How do you get an antibody to grip a surface that is greasy and charged at the same time? That was the problem posed by this site on the putative NaeI very short patch repair endonuclease from Actinomycetes. One helical stretch mixed arginines with small and medium hydrophobic residues, and another set leucines and alanines between glutamates. A binder had to cover the nonpolar patches without leaving those charges stranded.

Here is the target: MRGQARQDTAPEMALRRLLHARGKRYRVGWPVPGLARRKLDIAFTRIRVGVNVHGCFWHGCPIHATWPAANATWWRQKIEANKARDKATRAHLEDVGWTLVEVWEHEVPEDALARVLAALETASRT

And here is the starting antibody Fv: VH: EVKLEESGGGLVQPGGSMKLSCVASGFDFDDFIMNWVRQSPEKGLEWVAEIWRHDDRVVTYYAESVKGRFTISSDKSKRSVYLQMNNLRAEDTGIYFCSLILGGFMYWGQGTLVTVSS VL: QAVVTQESALTTSPGETVTLTCRSSTGAITEYNLLNWVQEKPDHLFTGLIGGVTNRMPGVPARFSGSLIGDKAALTITGAQTDDEAIYFCALLLSSHWVFGGGTKLTVL

Here is the predicted structure of the unmutated complex.
Amino acid sequence: MRGQARQDTAPEMALRRLLHARGKRYRVGWPVPGLARRKLDIAFTRIRVGVNVHGCFWHGCPIHATWPAANATWWRQKIEANKARDKATRAHLEDVGWTLVEVWEHEVPEDALARVLAALETASRT
Amino acid sequence: EVKLEESGGGLVQPGGSMKLSCVASGFDFDDFIMNWVRQSPEKGLEWVAEIWRHDDRVVTYYAESVKGRFTISSDKSKRSVYLQMNNLRAEDTGIYFCSLILGGFMYWGQGTLVTVSS
Amino acid sequence: QAVVTQESALTTSPGETVTLTCRSSTGAITEYNLLNWVQEKPDHLFTGLIGGVTNRMPGVPARFSGSLIGDKAALTITGAQTDDEAIYFCALLLSSHWVFGGGTKLTVL
Repeated sequence: MRGQARQDTAPEMALRRLLHARGKRYRVGWPVPGLARRKLDIAFTRIRVGVNVHGCFWHGCPIHATWPAANATWWRQKIEANKARDKATRAHLEDVGWTLVEVWEHEVPEDALARVLAALETASRT
Repeated sequence: EVKLEESGGGLVQPGGSMKLSCVASGFDFDDFIMNWVRQSPEKGLEWVAEIWRHDDRVVTYYAESVKGRFTISSDKSKRSVYLQMNNLRAEDTGIYFCSLILGGFMYWGQGTLVTVSS
Repeated sequence: QAVVTQESALTTSPGETVTLTCRSSTGAITEYNLLNWVQEKPDHLFTGLIGGVTNRMPGVPARFSGSLIGDKAALTITGAQTDDEAIYFCALLLSSHWVFGGGTKLTVL
């Protein structure tokens, strides 16, 4: 299900602004090739680079992930399912010739930008 | 060719209001980052506000020193970006430039002088 | 508060090579930062020179180049001309705002 809350989050918007300021043109909410129910937050379709920005809670950030002690088994199962989905999406994109950059919401936007720009540079060299 | 022309500056008393305009041409007015930057002898160049238009969405950012007093906006039909300045202070005195970020480069207008003085 | 620091003044002569530098209090400037060099000439005439640390704007003379020297960004003028006498600013885009340096007054005698 597409939710507006997934698109235009504050961390995503900060990264998108920096990309735009660097003169980069991209698509937003682009369907993952071959997995139409999944989306890339940011896509450079000509050179096949995608970027996903993960919230620390729902995607199990190794540094910041926590869940309530109450119903801990239920919460763990939800987060583990999201992590498995993220891993499957990454593997699929690699299989179909896409580069995926995954960014945590806690990352400094300038550091995330540097990783994205490096991926764009590498993808453009083929 | 990018052209940026600021207008609307002048003399205003403290506590007053003023609206600056920047008329822009030579680029896609659906997809741009525009800034207001001011220059004063005391502070040099100081970023004031930014408007980012991406398709039909508009996002704005403000320097802490002007938040709540200044509003940046755009009008696509007039190819214009505006800065509404309210509750002006002496510290707001300066030459105000609109600046475009395009393709990673900065383009500048010629500026408009704002003087806040009794 | 992020601070961008530049030399306040430099003097050179026609035909000489001069290098202006720009340092950020937030850390090393890298090739992935959005850092611009801007020239100011009399009566507040601002012209962009360099974007993305190293990329020369179209129409800017080839004697202007941007680079990194250690943790700093650098603007080099190779073969300075008398009309290069100006104030040169660097501008750094951080995640929420732009920060300008204090400017370097370049005198060409």

I will mark heavy-chain residues with H: and light-chain residues with L:, and leave target residues without a prefix. Numbering runs sequentially along each chain and follows no antibody scheme. Every structure and outcome you will hear about was computed, and none was confirmed by experiment.

At the start, the heavy chain lay along the target from M13 to A21, with H:E50 forming a salt bridge to R17. The light chain reached from L18 and R22 across to the second helical stretch. Each variant was built on the working design, the best one so far, and compared with it.

## Isoleucine in CDR-L1

We begin with L to I at position L:34. Once this swap was in the sequence, predicted affinity was higher. The leucine had rested on A21 and R22. Isoleucine kept those contacts and added L18 and L113, so it touched both helical stretches. The two side chains are the same size, which suggests that shape mattered, with the earlier branch of isoleucine fitting this hydrophobic spot better. Elsewhere, L:S95 gained a hydrogen bond to E110 and left P109, and H:W52 came off H20. This became the working design.

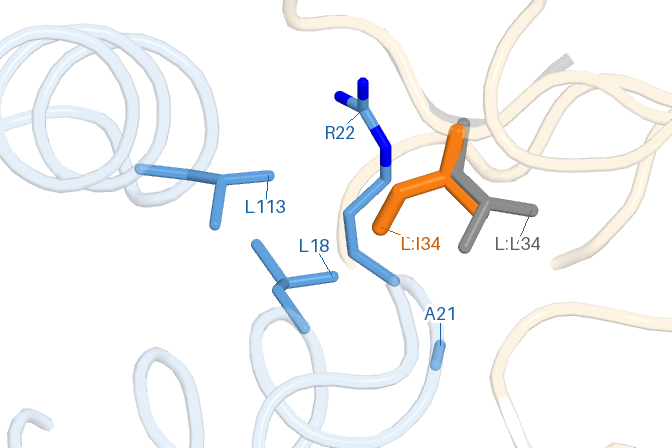
L to I at position L:34 beside target L18, A21, R22 and L113, with the old side chain gray, the new one orange and the target's residues blue. The close-ups each come from a single predicted structure, whose polar contacts are dashed; the description keeps to bonds found in a majority of the models.

## Leucine at L:32

Next came Y to L at position L:32. With that applied, predicted binding was greatly reduced, and the complex could no longer be modelled reliably. Look at what the tyrosine had been doing. It lay across A114, L117 and A118 and hydrogen-bonded to E121, while its backbone bonded to R22. Leucine is hydrophobic too, but presumably could not replace a broad ring with a polar tip. The tyrosine stayed.

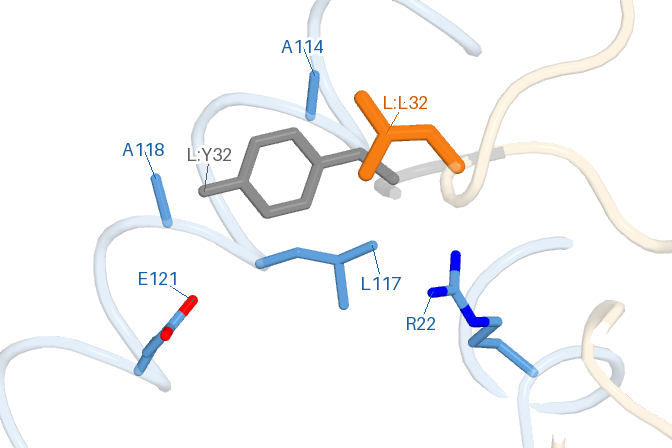
Y to L at position L:32, with target R22, A114, L117, A118 and E121.

## Swaps in CDR-L1 and CDR-L2

This variant combined I to L at position L:34 with G to D at position L:52. Carrying both, the antibody was predicted to bind worse than the working design. The aspartate formed a salt bridge with R22 in place of the glycine's backbone hydrogen bond, and the pose shifted, bringing H:D28 and H:D31 into salt bridges with R25. But the restored leucine only grazed A21, L:Y32 lost A118 and E121, and L:L93 lost L18. The new charge pairs apparently did not make up for that, though we cannot pin the result on the aspartate. Neither swap was kept.

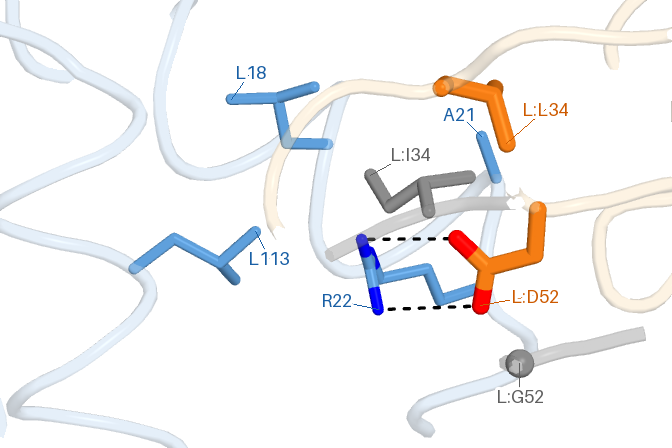
I to L at position L:34 and G to D at position L:52, with target L18, A21, R22 and L113.

## Arginine at L:34

What about I to R at position L:34? Under this variant, the modelled interaction was strongly disfavoured, and no dependable pose emerged. The isoleucine had sat among L18, A21, L113 and R22. A long, positive side chain there would probably be crowded, poorly solvated and repelled by R22. Isoleucine remained.

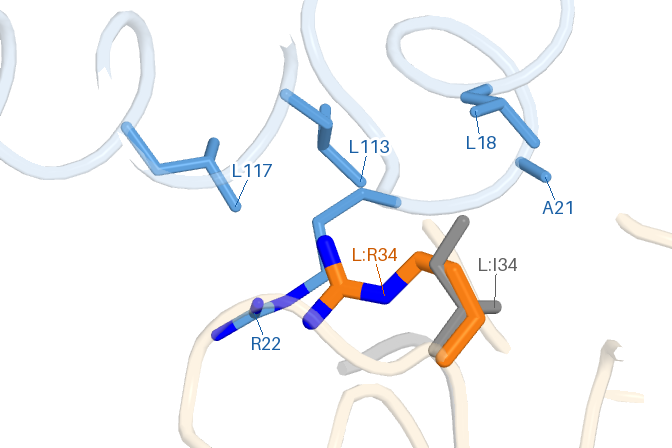
I to R at position L:34, laid onto the earlier design's pose, with target L18, A21, R22, L113 and L117.

## Swaps in CDR-L1 and CDR-L3

Here I to L at position L:34 came with S to V at position L:95. Versus the working design, this variant was predicted to be the weaker binder. Valine touched T9 and P109 and kept the backbone bond to R17, but the serine's hydrogen bonding to E110 was gone. The leucine again missed L18 and L113, and L:Y32 lost its bond to E121, although the heavy chain picked up contacts with M13, H20 and A21. Since leucine had already fared worse than isoleucine, the valine's own effect was unclear. Both were dropped.

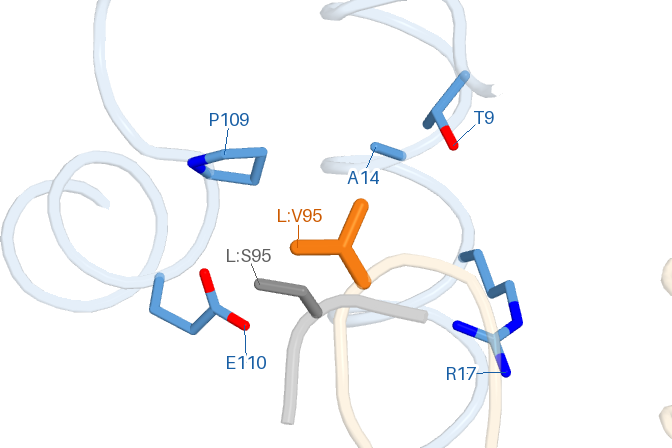
S to V at position L:95, with target T9, A14, R17, P109 and E110.

## Tyrosine at L:52

Then came G to Y at position L:52, by itself. After this swap, the computed affinity was lower. The ring leaned on R22, as aromatic rings often do with arginine, but the glycine's backbone hydrogen bond to that residue disappeared, just as it had with aspartate. My inference is that having no side chain let the backbone approach R22. The glycine was retained.

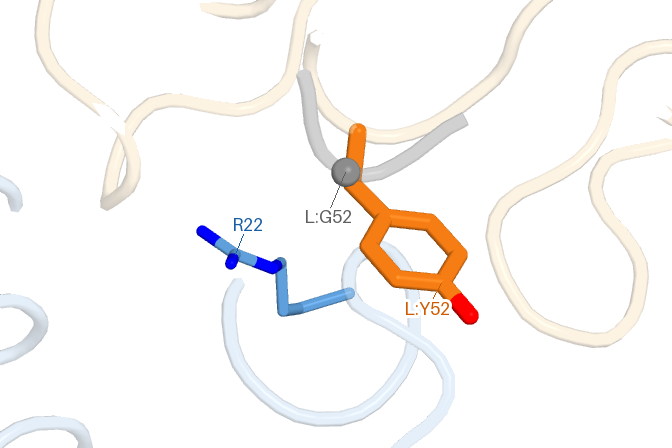
G to Y at position L:52, with target R22.

## Swaps in CDR-H2 and CDR-L3

This variant paired E to T at position H:50 with S to R at position L:95. Once both were in, predicted affinity was far lower, with no trustworthy pose to inspect. The glutamate had paired with R17, and the serine had hydrogen-bonded to R17 and E110. Threonine is short and neutral and cannot make that salt bridge, which offers one explanation, but this variant could not separate the two swaps. The working design stood.

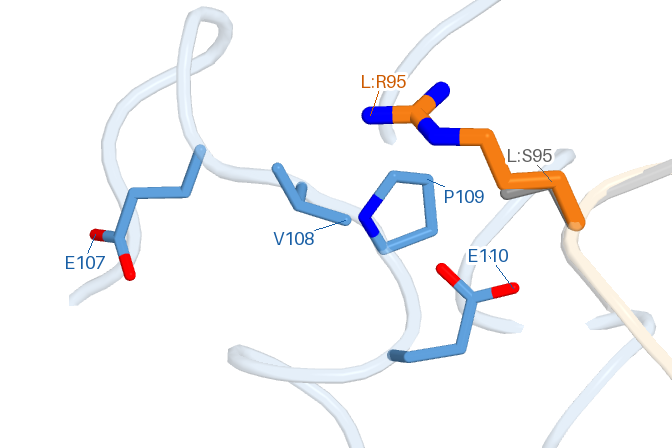
S to R at position L:95, laid onto the earlier design's pose, with target E107, V108, P109 and E110.

## Phenylalanine at L:94

Now take L to F at position L:94. With it applied, predicted binding was roughly maintained. The leucine had only brushed E110, and the larger ring did no more than skim R17, L18 and E110. This side chain seemed to contribute little either way, and leucine stayed.

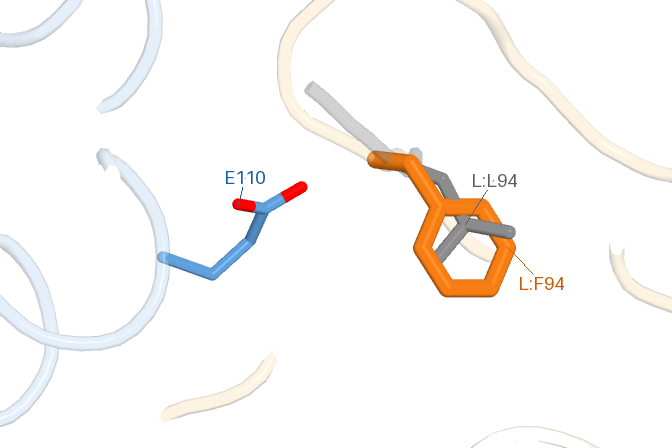
L to F at position L:94, with target E110.

## Glutamate at L:93

One residue along was L to E at position L:93. Carrying it, the antibody was expected to bind worse than the working design. Like the leucine, glutamate lay against R17 and L18, and it added a salt bridge to R17. But it also brought a negative charge close to E110, and the backbone bonds from L:Y32 to R22 and from L:S95 to R17 were lost. Repulsion, and a charge against nonpolar L18, probably outweighed the new pair. It was not kept.

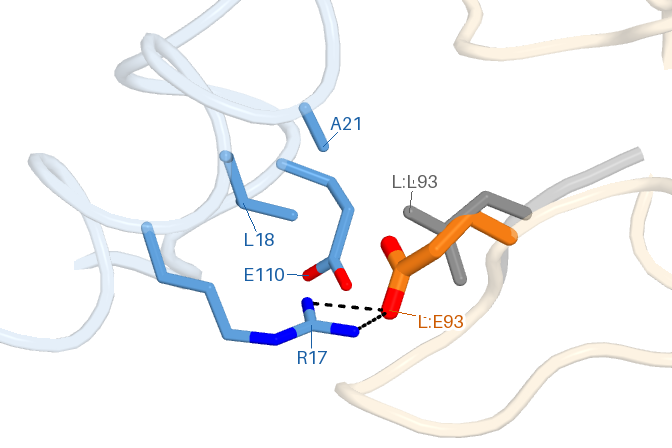
L to E at position L:93, with target R17, L18, A21 and E110.

## Proline at L:93

The same spot then received L to P at position L:93. Under this variant, the predicted interaction was disfavoured. Proline made only glancing contact with L18 and A21, where leucine had sat firmly on R17 and L18. The neighbouring L:L94 gained contacts with R17 and E110, while L:S95 lost a hydrogen bond to E110. Together with the glutamate result, this suggested a need for a nonpolar side chain long enough to cover L18. Leucine remained.

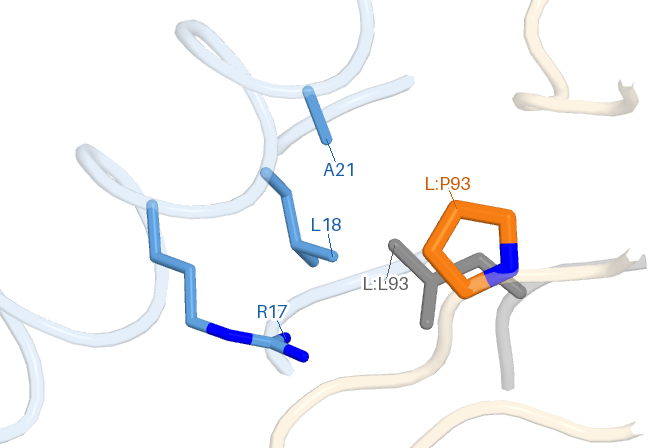
L to P at position L:93, with target R17, L18 and A21.

## Swaps in CDR-H1 and CDR-L3

Next, I to L at position H:33 came with S to R at position L:95. Versus the working design, this variant was predicted to be the stronger binder. Leucine covered H20 and A21, as isoleucine had. Arginine kept the backbone bonds to R17 and E110 and lay against E110 in place of the serine's extra hydrogen bond. A positive charge should suit that neighbour, but no salt bridge appeared, and the contacts did not reveal which swap helped. Both were carried forward.

Notice that arginine was acceptable here. That points to the loss of H:E50 as the likelier trouble in the earlier pairing.

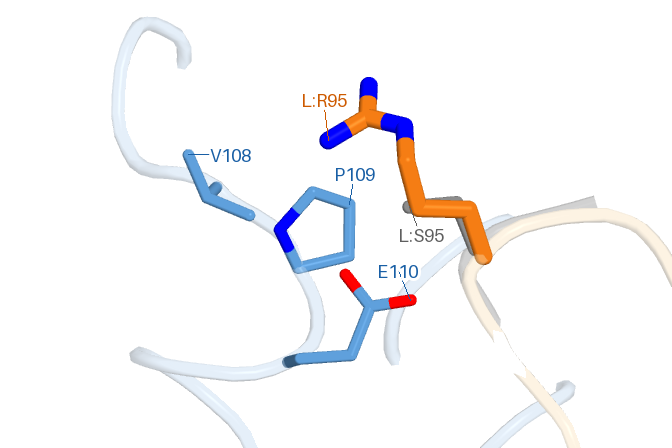
S to R at position L:95, with target V108, P109 and E110.

## Phenylalanine at H:52

That brings us to W to F at position H:52. After the swap, the modelled affinity was higher. Tryptophan had covered M13, R16 and R17, and phenylalanine held these and reached H20 as well. Nearby, H:H54 settled onto R16 and V28, and H:D55 onto V28, although L:R95 lost its backbone bond to R17. The smaller ring plausibly let CDR-H2 sit closer to the target. This became the working design.

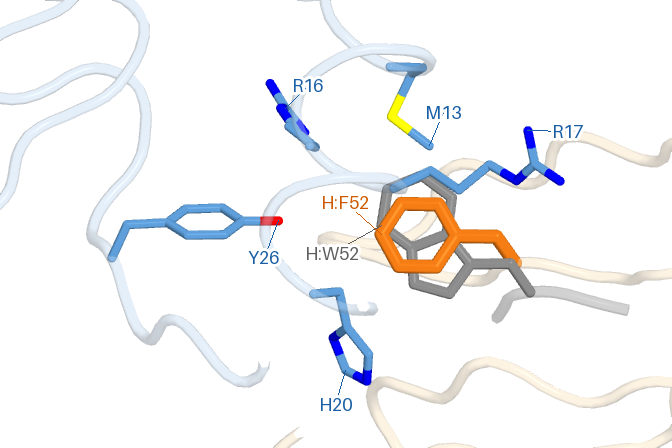
W to F at position H:52, with target M13, R16, R17, H20 and Y26.

## Methionine at H:33

Then we had L to M at position H:33. Once it was in place, predicted affinity was essentially unchanged. The longer, flexible methionine added R17 to the leucine's contacts with H20 and A21, but H:I101 came off A21. The gain and loss may have cancelled, and leucine was kept.

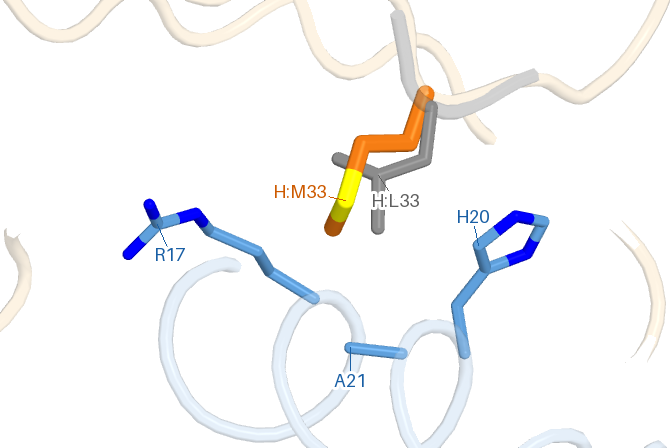
L to M at position H:33, with target R17, H20 and A21.

## Leucine at H:55

Consider D to L at position H:55. With this applied, computed binding stayed about level. Both residues rested on V28. You might expect leucine to be the better partner for a valine, but H:H54 lost its own contact with V28, so perhaps there was no net gain in packing. The aspartate stayed.

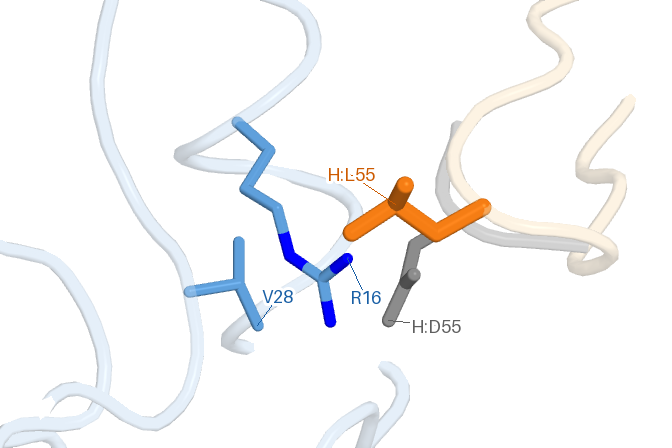
D to L at position H:55, with target R16 and V28.

## Two swaps within CDR-L1

This variant joined Y to N at position L:32 with I to L at position L:34. Carrying them, the antibody was predicted to bind far worse than the working design. Asparagine touched only A114, giving up L117, A118 and the bond to E121. Leucine once more let go of L18 and L113, and L:S96 lost its backbone bonds to R17 and E110. Much of the grip on the second helical stretch had gone. That fitted the earlier single swaps at both positions, though the cost could not be divided between them. Neither was kept.

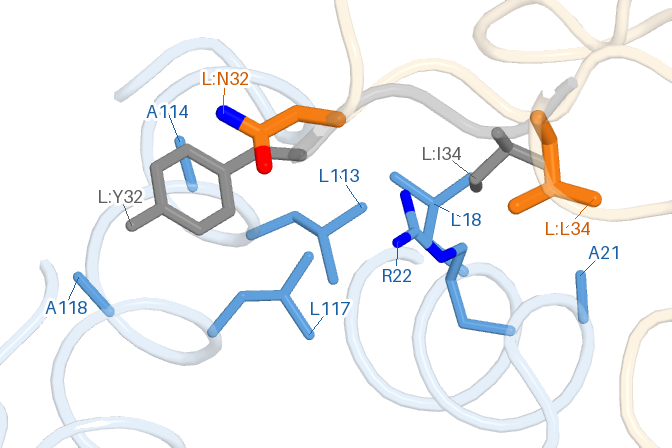
Y to N at position L:32 and I to L at position L:34, with target L18, A21, R22, L113, A114, L117 and A118.

## What this target asks of a binder

The best design overall carried L:I34, L:R95, H:L33 and H:F52. It was predicted to bind far better than the starting antibody, with a confidently modelled interface.

Its sequence was: VH: EVKLEESGGGLVQPGGSMKLSCVASGFDFDDFLMNWVRQSPEKGLEWVAEIFRHDDRVVTYYAESVKGRFTISSDKSKRSVYLQMNNLRAEDTGIYFCSLILGGFMYWGQGTLVTVSS VL: QAVVTQESALTTSPGETVTLTCRSSTGAITEYNILNWVQEKPDHLFTGLIGGVTNRMPGVPARFSGSLIGDKAALTITGAQTDDEAIYFCALLLRSHWVFGGGTKLTVL

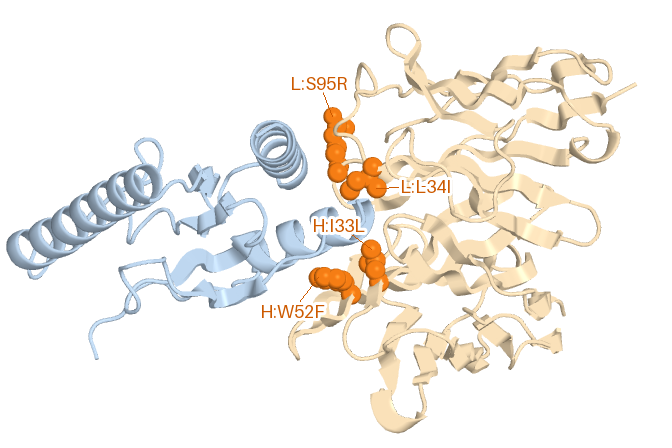
The whole final complex, with the target pale blue, the binder pale orange and the side chains that differ from the start shown as orange spheres.

So what should you take home? The predictions favoured well-fitted hydrophobic side chains with polar partners close by. On the light chain, that meant tyrosine at L:32 to cover A114, L117 and A118 and reach E121, isoleucine at L:34 to bridge L18 and L113, and leucine at L:93 over L18. Glycine was preferred at L:52, next to R22, and the backbone of CDR-L3 supplied hydrogen bonds to R17 and E110.

On the heavy chain, they favoured phenylalanine over tryptophan at H:52, against M13, R16, R17 and H20. Keeping the H:E50 salt bridge to R17 looked prudent, though it was never tested alone. Leucine at H:33 and arginine at L:95 were favoured as a pair, and methionine served about as well at H:33. Positions L:94 and H:55 tolerated the swaps tried there.

The predictions argued against smaller residues at L:32, leucine or arginine at L:34, bulk at L:52, and glutamate or proline at L:93. Above all, they cautioned against gaining a salt bridge at the expense of the packing and hydrogen bonds already in place.